Side-chain swaps in a nanobody against a DUF4333 protein

The target was a DUF4333 domain-containing protein from Actinomycetota.

Target sequence: MRRIAAATMLAVMPLFTLTGCTGSVPKNEVETQIADQLEAQVGQRPDSIECPGDLEAKEGATMRCTLSAGDTKYGVDVQVTKAEGGKAEFDIQVDDAPMN

Starting nanobody, numbered sequentially: QVQLVETGGGLVQTGGSLRLSCKASGRGFSGFAMGWFRQAPGKERDFVAKIIIIFDTTTYADSVKGRFTISRDNASNMVYLLMNNLKPEDTAVYYCAAARFGPGPGERESDYDYWGQGTQVTVSS

Modelled complex:
Amino acid sequence: MRRIAAATMLAVMPLFTLTGCTGSVPKNEVETQIADQLEAQVGQRPDSIECPGDLEAKEGATMRCTLSAGDTKYGVDVQVTKAEGGKAEFDIQVDDAPMN
Amino acid sequence: QVQLVETGGGLVQTGGSLRLSCKASGRGFSGFAMGWFRQAPGKERDFVAKIIIIFDTTTYADSVKGRFTISRDNASNMVYLLMNNLKPEDTAVYYCAAARFGPGPGERESDYDYWGQGTQVTVSS
């Protein structure tokens, strides 16, 4: 007699939890990585990066953050290009014109 | 598609001044860096100046340092090259360029992704 995999459907999440995958990158880590990428690009660090929350560790996930440099603010679009084991690689794009 | 258009070239006497303008248009222009290159007759395209847009950080070729000033208008998609104390050796086609990616846009032509059509600057003796 073959059982329906109802218990195994509920156990699908244990497979992910057993690997330790959280599915997101903490807000402060995203903010730090954006600042690090800008510093590497131009040799200078922004005054701050503010993101609205954690970044989903899923390919194609997006988020919009704010960059501050002096009195000027720029929007920053973030897109996840590769996600694995609760870690994410992402591209950033700074707006062409300031927000203010 | 990003487009760059240079204006402001012309004929000027030695010791004179010109201001070149570069208008960026099109979707997806991030403008981490913009720069000016020039190509004299029979020469390769040489670096002149660059600006890191969000920080207003400027870099100049040694041959133009102290004479040329790159700048931008914070409220526009415009970058300028103010050229003072012009010399006959500054005669060239001047190109606006923009870069979006990679470790710090350098001083090489290959570091820039987008290019304008060029504007002629001629400095007479």
């Amino acid at each position: 007699m073959r059982r329906i995999a109802a218990a195994t459907m509920l156990a699908v999440m244990p497979l992910f939890t057993l690997t330790g995958c959280t599915g997101s990158v903490p807000k402060n880590e995203v903010e730090t990585q954006i600042a690090d990428q800008l510093e590497a690009q131009v040799g200078q660090r922004p005054d701050s990066i503010e993101c609205p929350g954690d970044l989903e560790a899923k390919e194609g996930a997006t988020m919009r953050c704010t960059l501050s440099a002096g009195d000027t603010k720029y929007g920053v679009d973030v897109q996840v290009t590769k996600a694995e084991g609760g870690k994410a690689e992402f591209d950033i794009q700074v707006d062409d014109a300031p927000m203010n | 598609q990003v487009q760059l258009v240079e204006t402001g070239g012309g004929l000027v006497q030695t010791g004179g001044s010109l201001r070149l303008s570069c208008k960026a248009s099109g979707r997806g222009f991030s403008g981490f860096a913009m720069g000016w290159f020039r190509q004299a007759p029979g020469k390769e395209r040489d670096f002149v100046a660059k600006i890191i847009i969000i920080f207003d950080t400027t870099t100049y070729a040694d041959s133009v340092k102290g004479r040329f000033t790159i700048s931008r208008d914070n409220a526009s998609n415009m970058v300028y090259l103010l050229m003072n104390n012009l010399k006959p050796e500054d005669t060239a086609v001047y190109y606006c360029a923009a870069a979006r990616f990679g470790p710090g846009p350098g001083e090489r032509e290959s570091d820039y992704d987008y290019w304008g059509q060029g504007t002629q600057v001629t400095v007479s003796s």

Every structure and change in binding was computed, not measured.

With phenylalanine 29 to tyrosine, phenylalanine 32 to leucine, isoleucine 53 to tryptophan and phenylalanine 101 to lysine, predicted association with the target improved. In CDR1, Tyr29 traded a backbone hydrogen bond for packing against target Asp96, while Leu32 kept target Leu38 and added Val42 and Val94. In CDR2, Trp53 rested on target Tyr74, which isoleucine had only grazed. Lys101 in CDR3 remained peripheral. Fuller hydrophobic packing may have helped, and this mutant became the template for further swaps.

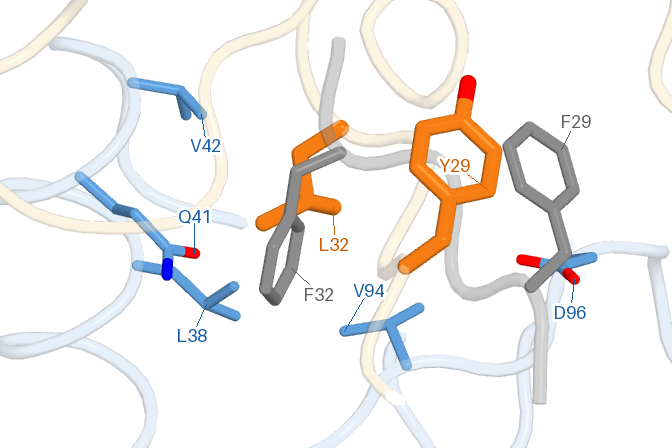
Phenylalanine 32 to leucine and phenylalanine 29 to tyrosine, with old side chains gray, new ones orange, and target residues, including Leu38, Val42 and Asp96, blue. Dashes in these pictures mark polar contacts in a single prediction; only those that persist from model to model count as bonds in the text.

The next mutant, carrying serine 30 to glycine, aspartate 56 to glycine and proline 103 to valine, was a tighter predicted binder than the template and replaced it. Gly30 made a backbone hydrogen bond to target Asp96, while Gly56 and Val103 had no lasting contact. The binder's Trp53 now bonded to the Asp96 backbone as its Arg72 let go, and framework Asn74 bonded to target Tyr74. Glycine's flexibility may have eased this rearrangement, though no swap was tested alone.

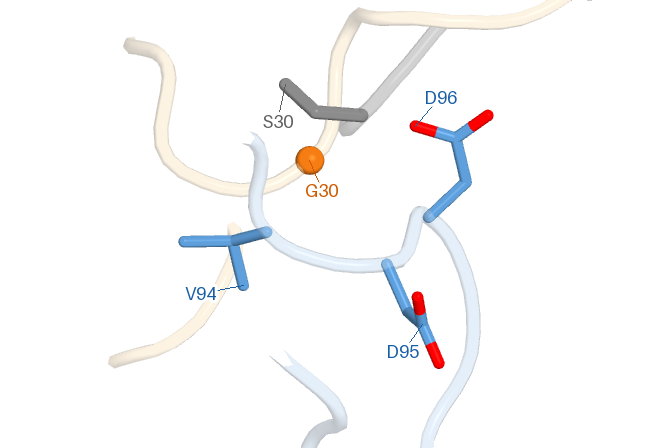
Serine 30 to glycine near target Val94, Asp95 and Asp96, with the old binder laid onto the new pose.

Prediction placed glycine 26 to isoleucine, glycine 30 to aspartate and proline 105 to tyrosine far below the template. No reliable binding pose emerged. Gly30 had bonded to target Asp96, so an aspartate there plausibly set negative charges against each other. The other two positions had only brushed the target.

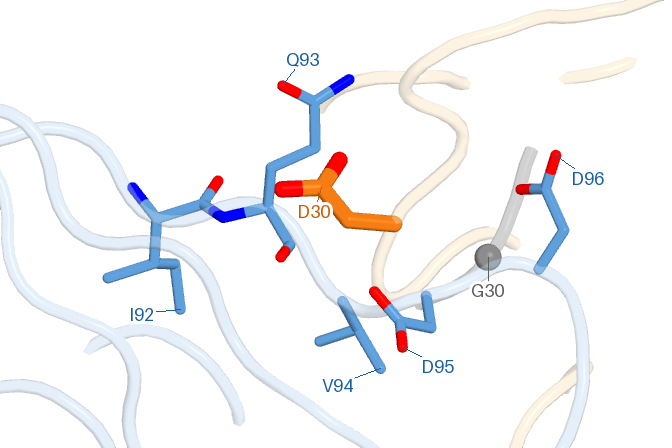
Glycine 30 to aspartate beside target Ile92 through Asp96.

Under tyrosine 29 to phenylalanine, glycine 30 to serine, tryptophan 53 to isoleucine and lysine 101 to phenylalanine, all reversions, predicted interaction was disfavored. The pose shifted, and Phe101 packed against target Leu38, Ile92 and Val94. However, binder positions 29, 30 and 53 lost their hydrogen bonds to target Asp96, and framework Asn74 lost its hold. The new hydrophobic contact apparently could not compensate.

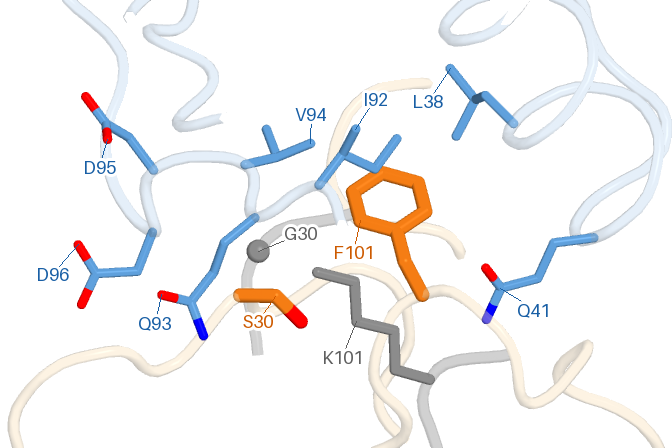
Lysine 101 to phenylalanine and glycine 30 to serine, with target Leu38, Gln41 and Ile92 through Asp96.

With glycine 30 to serine, isoleucine 52 to leucine, phenylalanine 55 to arginine and lysine 101 to phenylalanine, modelled association deteriorated sharply. The complex could not be placed with confidence. In the template, Ile52 lay on target Val42, and Phe55 covered target Val42, Gln44, Arg45, Pro46 and Ala69. A flexible, charged arginine probably suited that patch poorly, particularly beside Arg45.

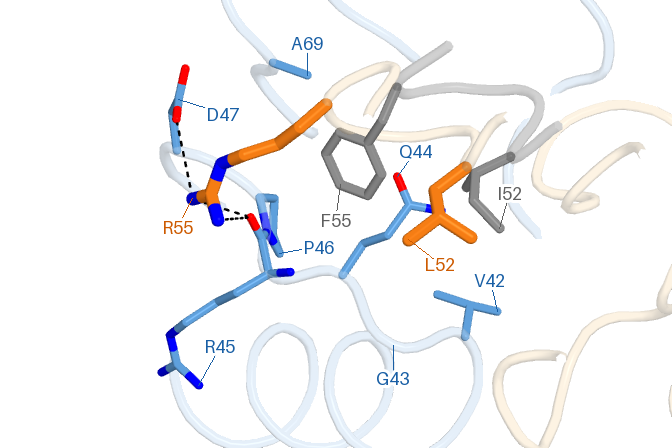
Phenylalanine 55 to arginine and isoleucine 52 to leucine, with target Val42 through Asp47 and Ala69.

Combining tyrosine 29 to phenylalanine, isoleucine 52 to glycine, phenylalanine 55 to glycine and lysine 101 to phenylalanine gave a far looser predicted binder than the template. Its pose was uncertain. The glycines removed the CDR2 side chains covering target Val42 and its neighbors, which suggested that this surface needed hydrophobic bulk.

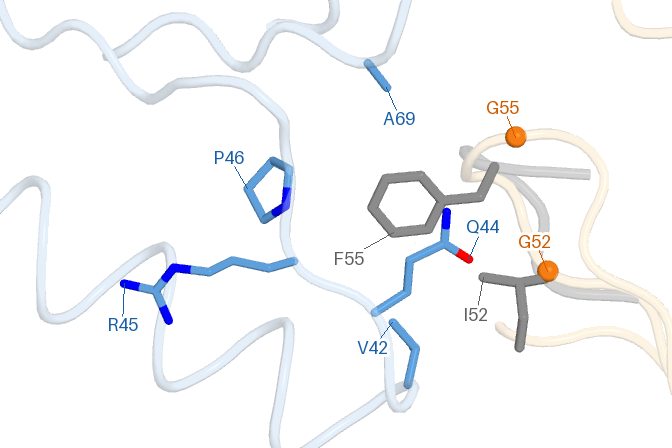
Phenylalanine 55 and isoleucine 52 to glycine near target Val42, Arg45 and Pro46, with the mutant laid onto the earlier pose.

Aspartate 113 to glycine ranked far above the template in predicted binding and became the new template. Neither residue at this CDR3 position steadily touched the target. Elsewhere, the binder's Phe55 gained packing on target Leu38, and its Arg100 gained a backbone hydrogen bond to target Gln41. The effect seemed indirect: removing a charge or freeing the backbone may have let CDR3 settle differently.

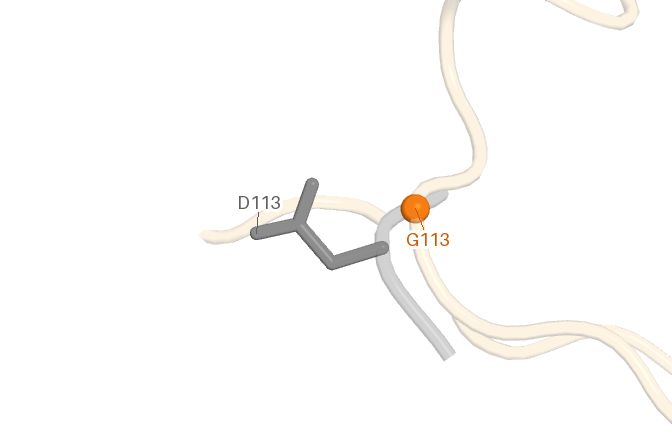
Aspartate 113 to glycine, with no target residue near enough to draw.

Under glycine 28 to threonine, glycine 31 to alanine and arginine 100 to phenylalanine, predicted interaction was strongly disfavored. Thr28 still bonded to target Asp96, but the binder's Gly30 no longer did, and Ala31 lost glycine's light contacts. Phe100 lacked arginine's backbone bond to target Gln41. The binder's Ile54 and Phe55 left target Leu38, although its Leu32 gained Val42. Added side chains may have distorted the glycine-rich CDR1.

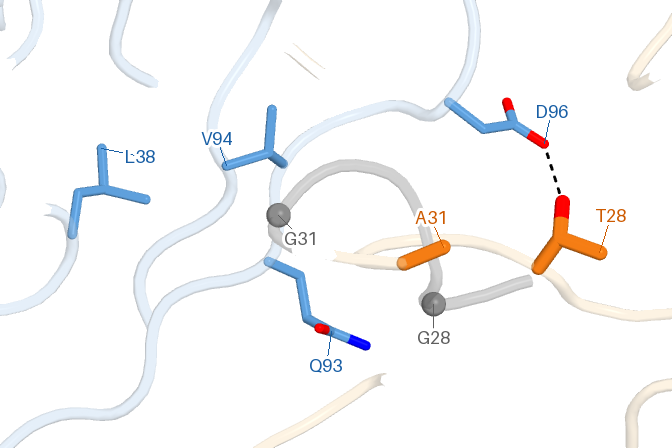
Glycine 28 to threonine and glycine 31 to alanine, with target Leu38, Gln93, Val94 and Asp96.

With glycine 31 to glutamine, glycine 102 to threonine and glycine 104 to isoleucine, computed association weakened. Gln31 only skimmed target Gln93 and Val94, while Ile104 packed on target Ala40. Binder positions 100 and 102 lost their backbone bonds to target Gln41, and CDR2 again left target Leu38. Beta-branched residues restrict the backbone and may have kept CDR3 from wrapping around Gln41.

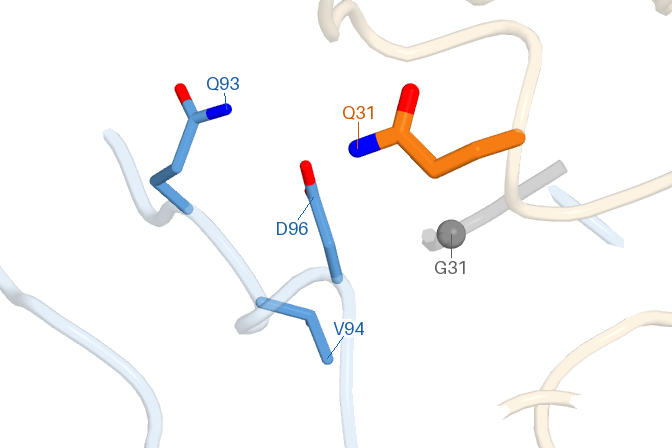
Glycine 31 to glutamine near target Gln93, Val94 and Asp96, with the old binder laid onto the new pose.

The mutant with tryptophan 53 to tyrosine, isoleucine 54 to leucine and proline 105 to glycine was expected to bind much more loosely than the template. No dependable pose was found. Trp53 had bonded to the backbone of target Asp96, Ile54 had packed on target Leu38, Leu67 and Tyr74, and Pro105 on target Gln41 through Gly43. The first two swaps were conservative, but altered shape, or the loss of proline's rigidity, could have spoiled the fit.

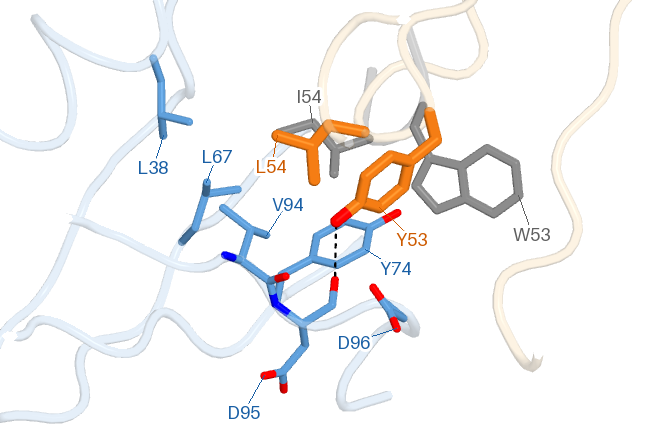
Isoleucine 54 to leucine and tryptophan 53 to tyrosine, with target Leu38, Leu67, Tyr74 and Val94 through Asp96.

Modelling put glycine 30 to proline, lysine 101 to arginine and glycine 102 to methionine far below the template. It yielded no trustworthy pose. The original residues had bonded to target Asp96, the Ile92 backbone and Gln41, respectively. Proline lacks a backbone amide hydrogen and methionine adds bulk, so both loops may have been disturbed.

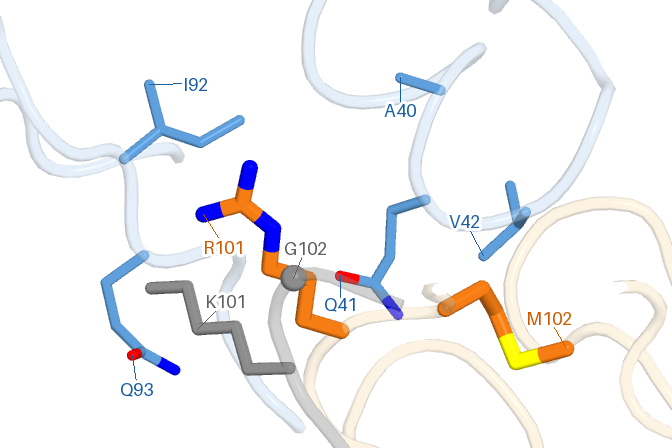
Lysine 101 to arginine and glycine 102 to methionine near target Gln41 and Ile92, with the mutant laid onto the earlier pose.

Under tyrosine 29 to phenylalanine, isoleucine 52 to leucine, phenylalanine 55 to arginine and valine 103 to proline, computed interaction was heavily disfavored. The pose was again unresolved. Arginine displaced a ring that now also reached target Leu38, and proline may have prevented the backbone bond that Val103 had by then formed with target Gln41.

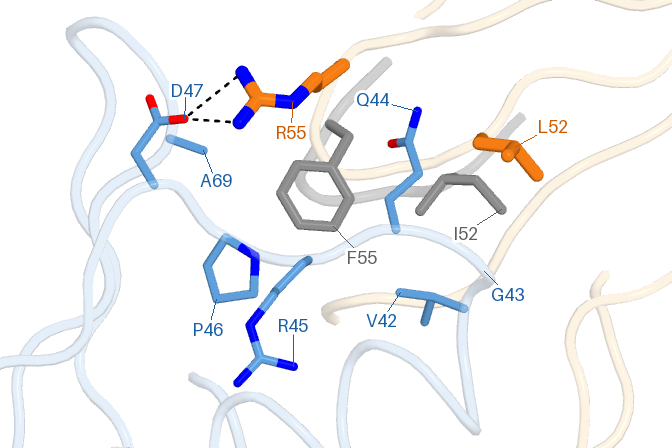
Phenylalanine 55 to arginine and isoleucine 52 to leucine beside target Val42 through Asp47 and Ala69.

With tyrosine 29 to phenylalanine, glycine 30 to serine, alanine 33 to isoleucine and phenylalanine 55 to glycine, predicted association fell steeply. No convincing pose remained. Ala33 had scarcely touched target Val42, whereas Phe55 had packed broadly. Every mutant lacking Phe55 had failed to settle, pointing to that ring's importance, although other swaps always accompanied its loss.

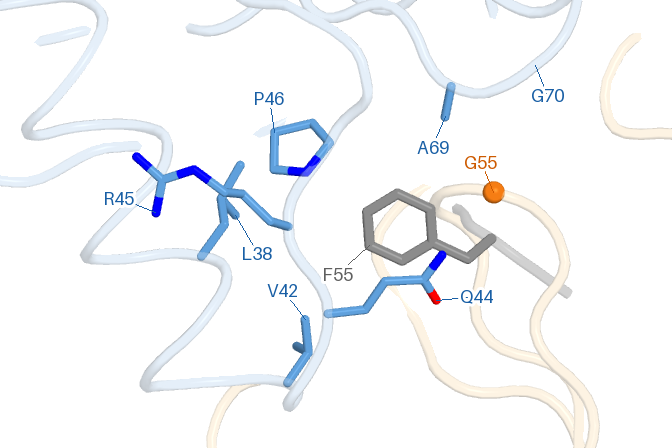
Phenylalanine 55 to glycine, with target Leu38, Val42, Arg45, Pro46 and Ala69.

Tyrosine 29 to phenylalanine, glycine 30 to serine, leucine 32 to arginine and glycine 104 to phenylalanine together made a much looser predicted binder than the template. Phe29 kept its contacts with target Asp96, Ser30 bonded extensively to target Val94 through Asp96, and Phe104 packed on target Gly43. Yet Arg32 lost leucine's packing on target Gln41, the binder's Arg100 and Gly102 lost their bonds to that residue, and its Trp53 released Asp96. Local gains apparently did not offset the wider losses.

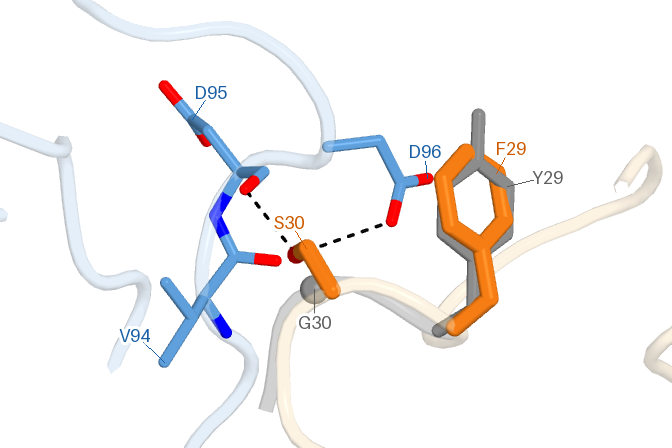
Glycine 30 to serine and tyrosine 29 to phenylalanine, with target Val94, Asp95 and Asp96.

Glycine 28 to tyrosine fell far below the template in predicted binding. Tyr28 only grazed target Gln93 and Asp96. Binder positions 28 through 30 all lost their backbone bonds to Asp96, and Phe55 left target Leu38. This lone swap suggested that CDR1 needed glycine's small size or flexibility here to cradle the aspartate.

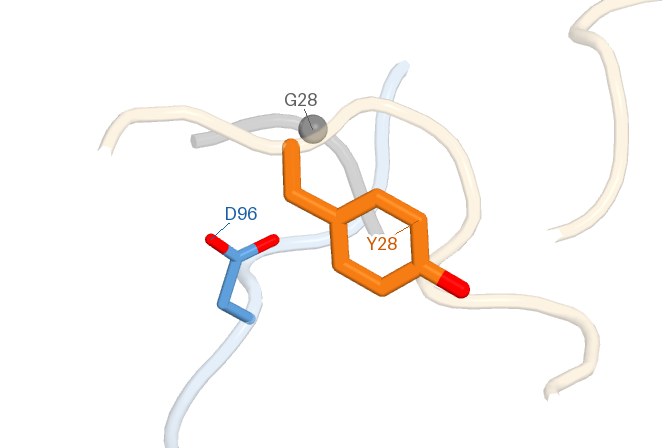
Glycine 28 to tyrosine near target Asp96, with the old binder laid onto the new pose.

Under glycine 30 to proline, arginine 100 to lysine and proline 105 to tyrosine, modelled interaction was disfavored. Tyr105 bonded backbone to backbone with target Gln41 and packed on Val42, but Lys100 lost arginine's bond to Gln41. The binder's Leu32 moved to target Val42 and Val94, and its Tyr29 bonded to target Gln93. Positions 28 through 30 again lost their backbone bonds to target Asp96, plausibly because proline reshaped CDR1.

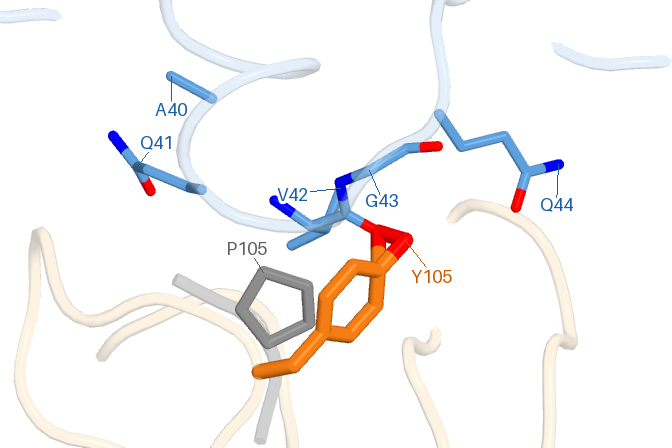
Proline 105 to tyrosine, with target Ala40 through Gln44.

The best design combined the first two mutants with aspartate 113 to glycine. It was predicted to bind far better than the start, with moderate confidence in its interface.

Final sequence: QVQLVETGGGLVQTGGSLRLSCKASGRGYGGLAMGWFRQAPGKERDFVAKIIWIFGTTTYADSVKGRFTISRDNASNMVYLLMNNLKPEDTAVYYCAAARKGVGPGERESDYGYWGQGTQVTVSS

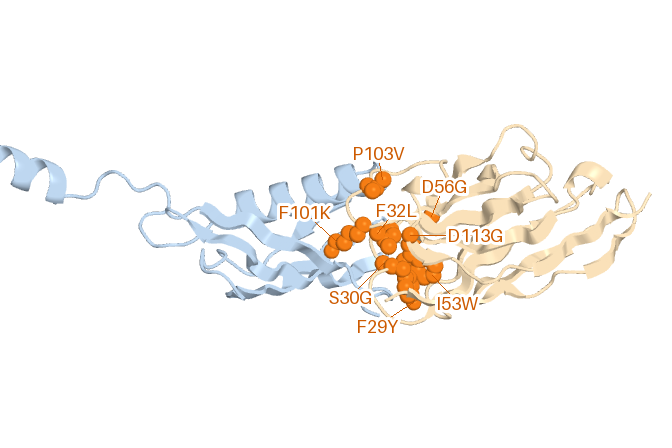
The final complex, target pale blue and binder pale orange, with side chains that differ from the start as orange spheres.

The predictions favored a binder that held target Asp96 through the backbone of Gly28, Tyr29 and Gly30, supported by Trp53. They favored hydrophobic Ile52, Ile54 and aromatic Phe55 over the target surface around Leu38, Val42, Pro46 and Tyr74. In CDR3, they favored backbone bonds from Arg100, Gly102 and Val103 to target Gln41, with Pro105 packed alongside, Lys101 reaching the target's Ile92 backbone, and glycine at 113. They disfavored bulk at binder position 28 and, on evidence from combined swaps only, aspartate or proline at 30, arginine or glycine at 55, and larger residues at 31, 102 and 104.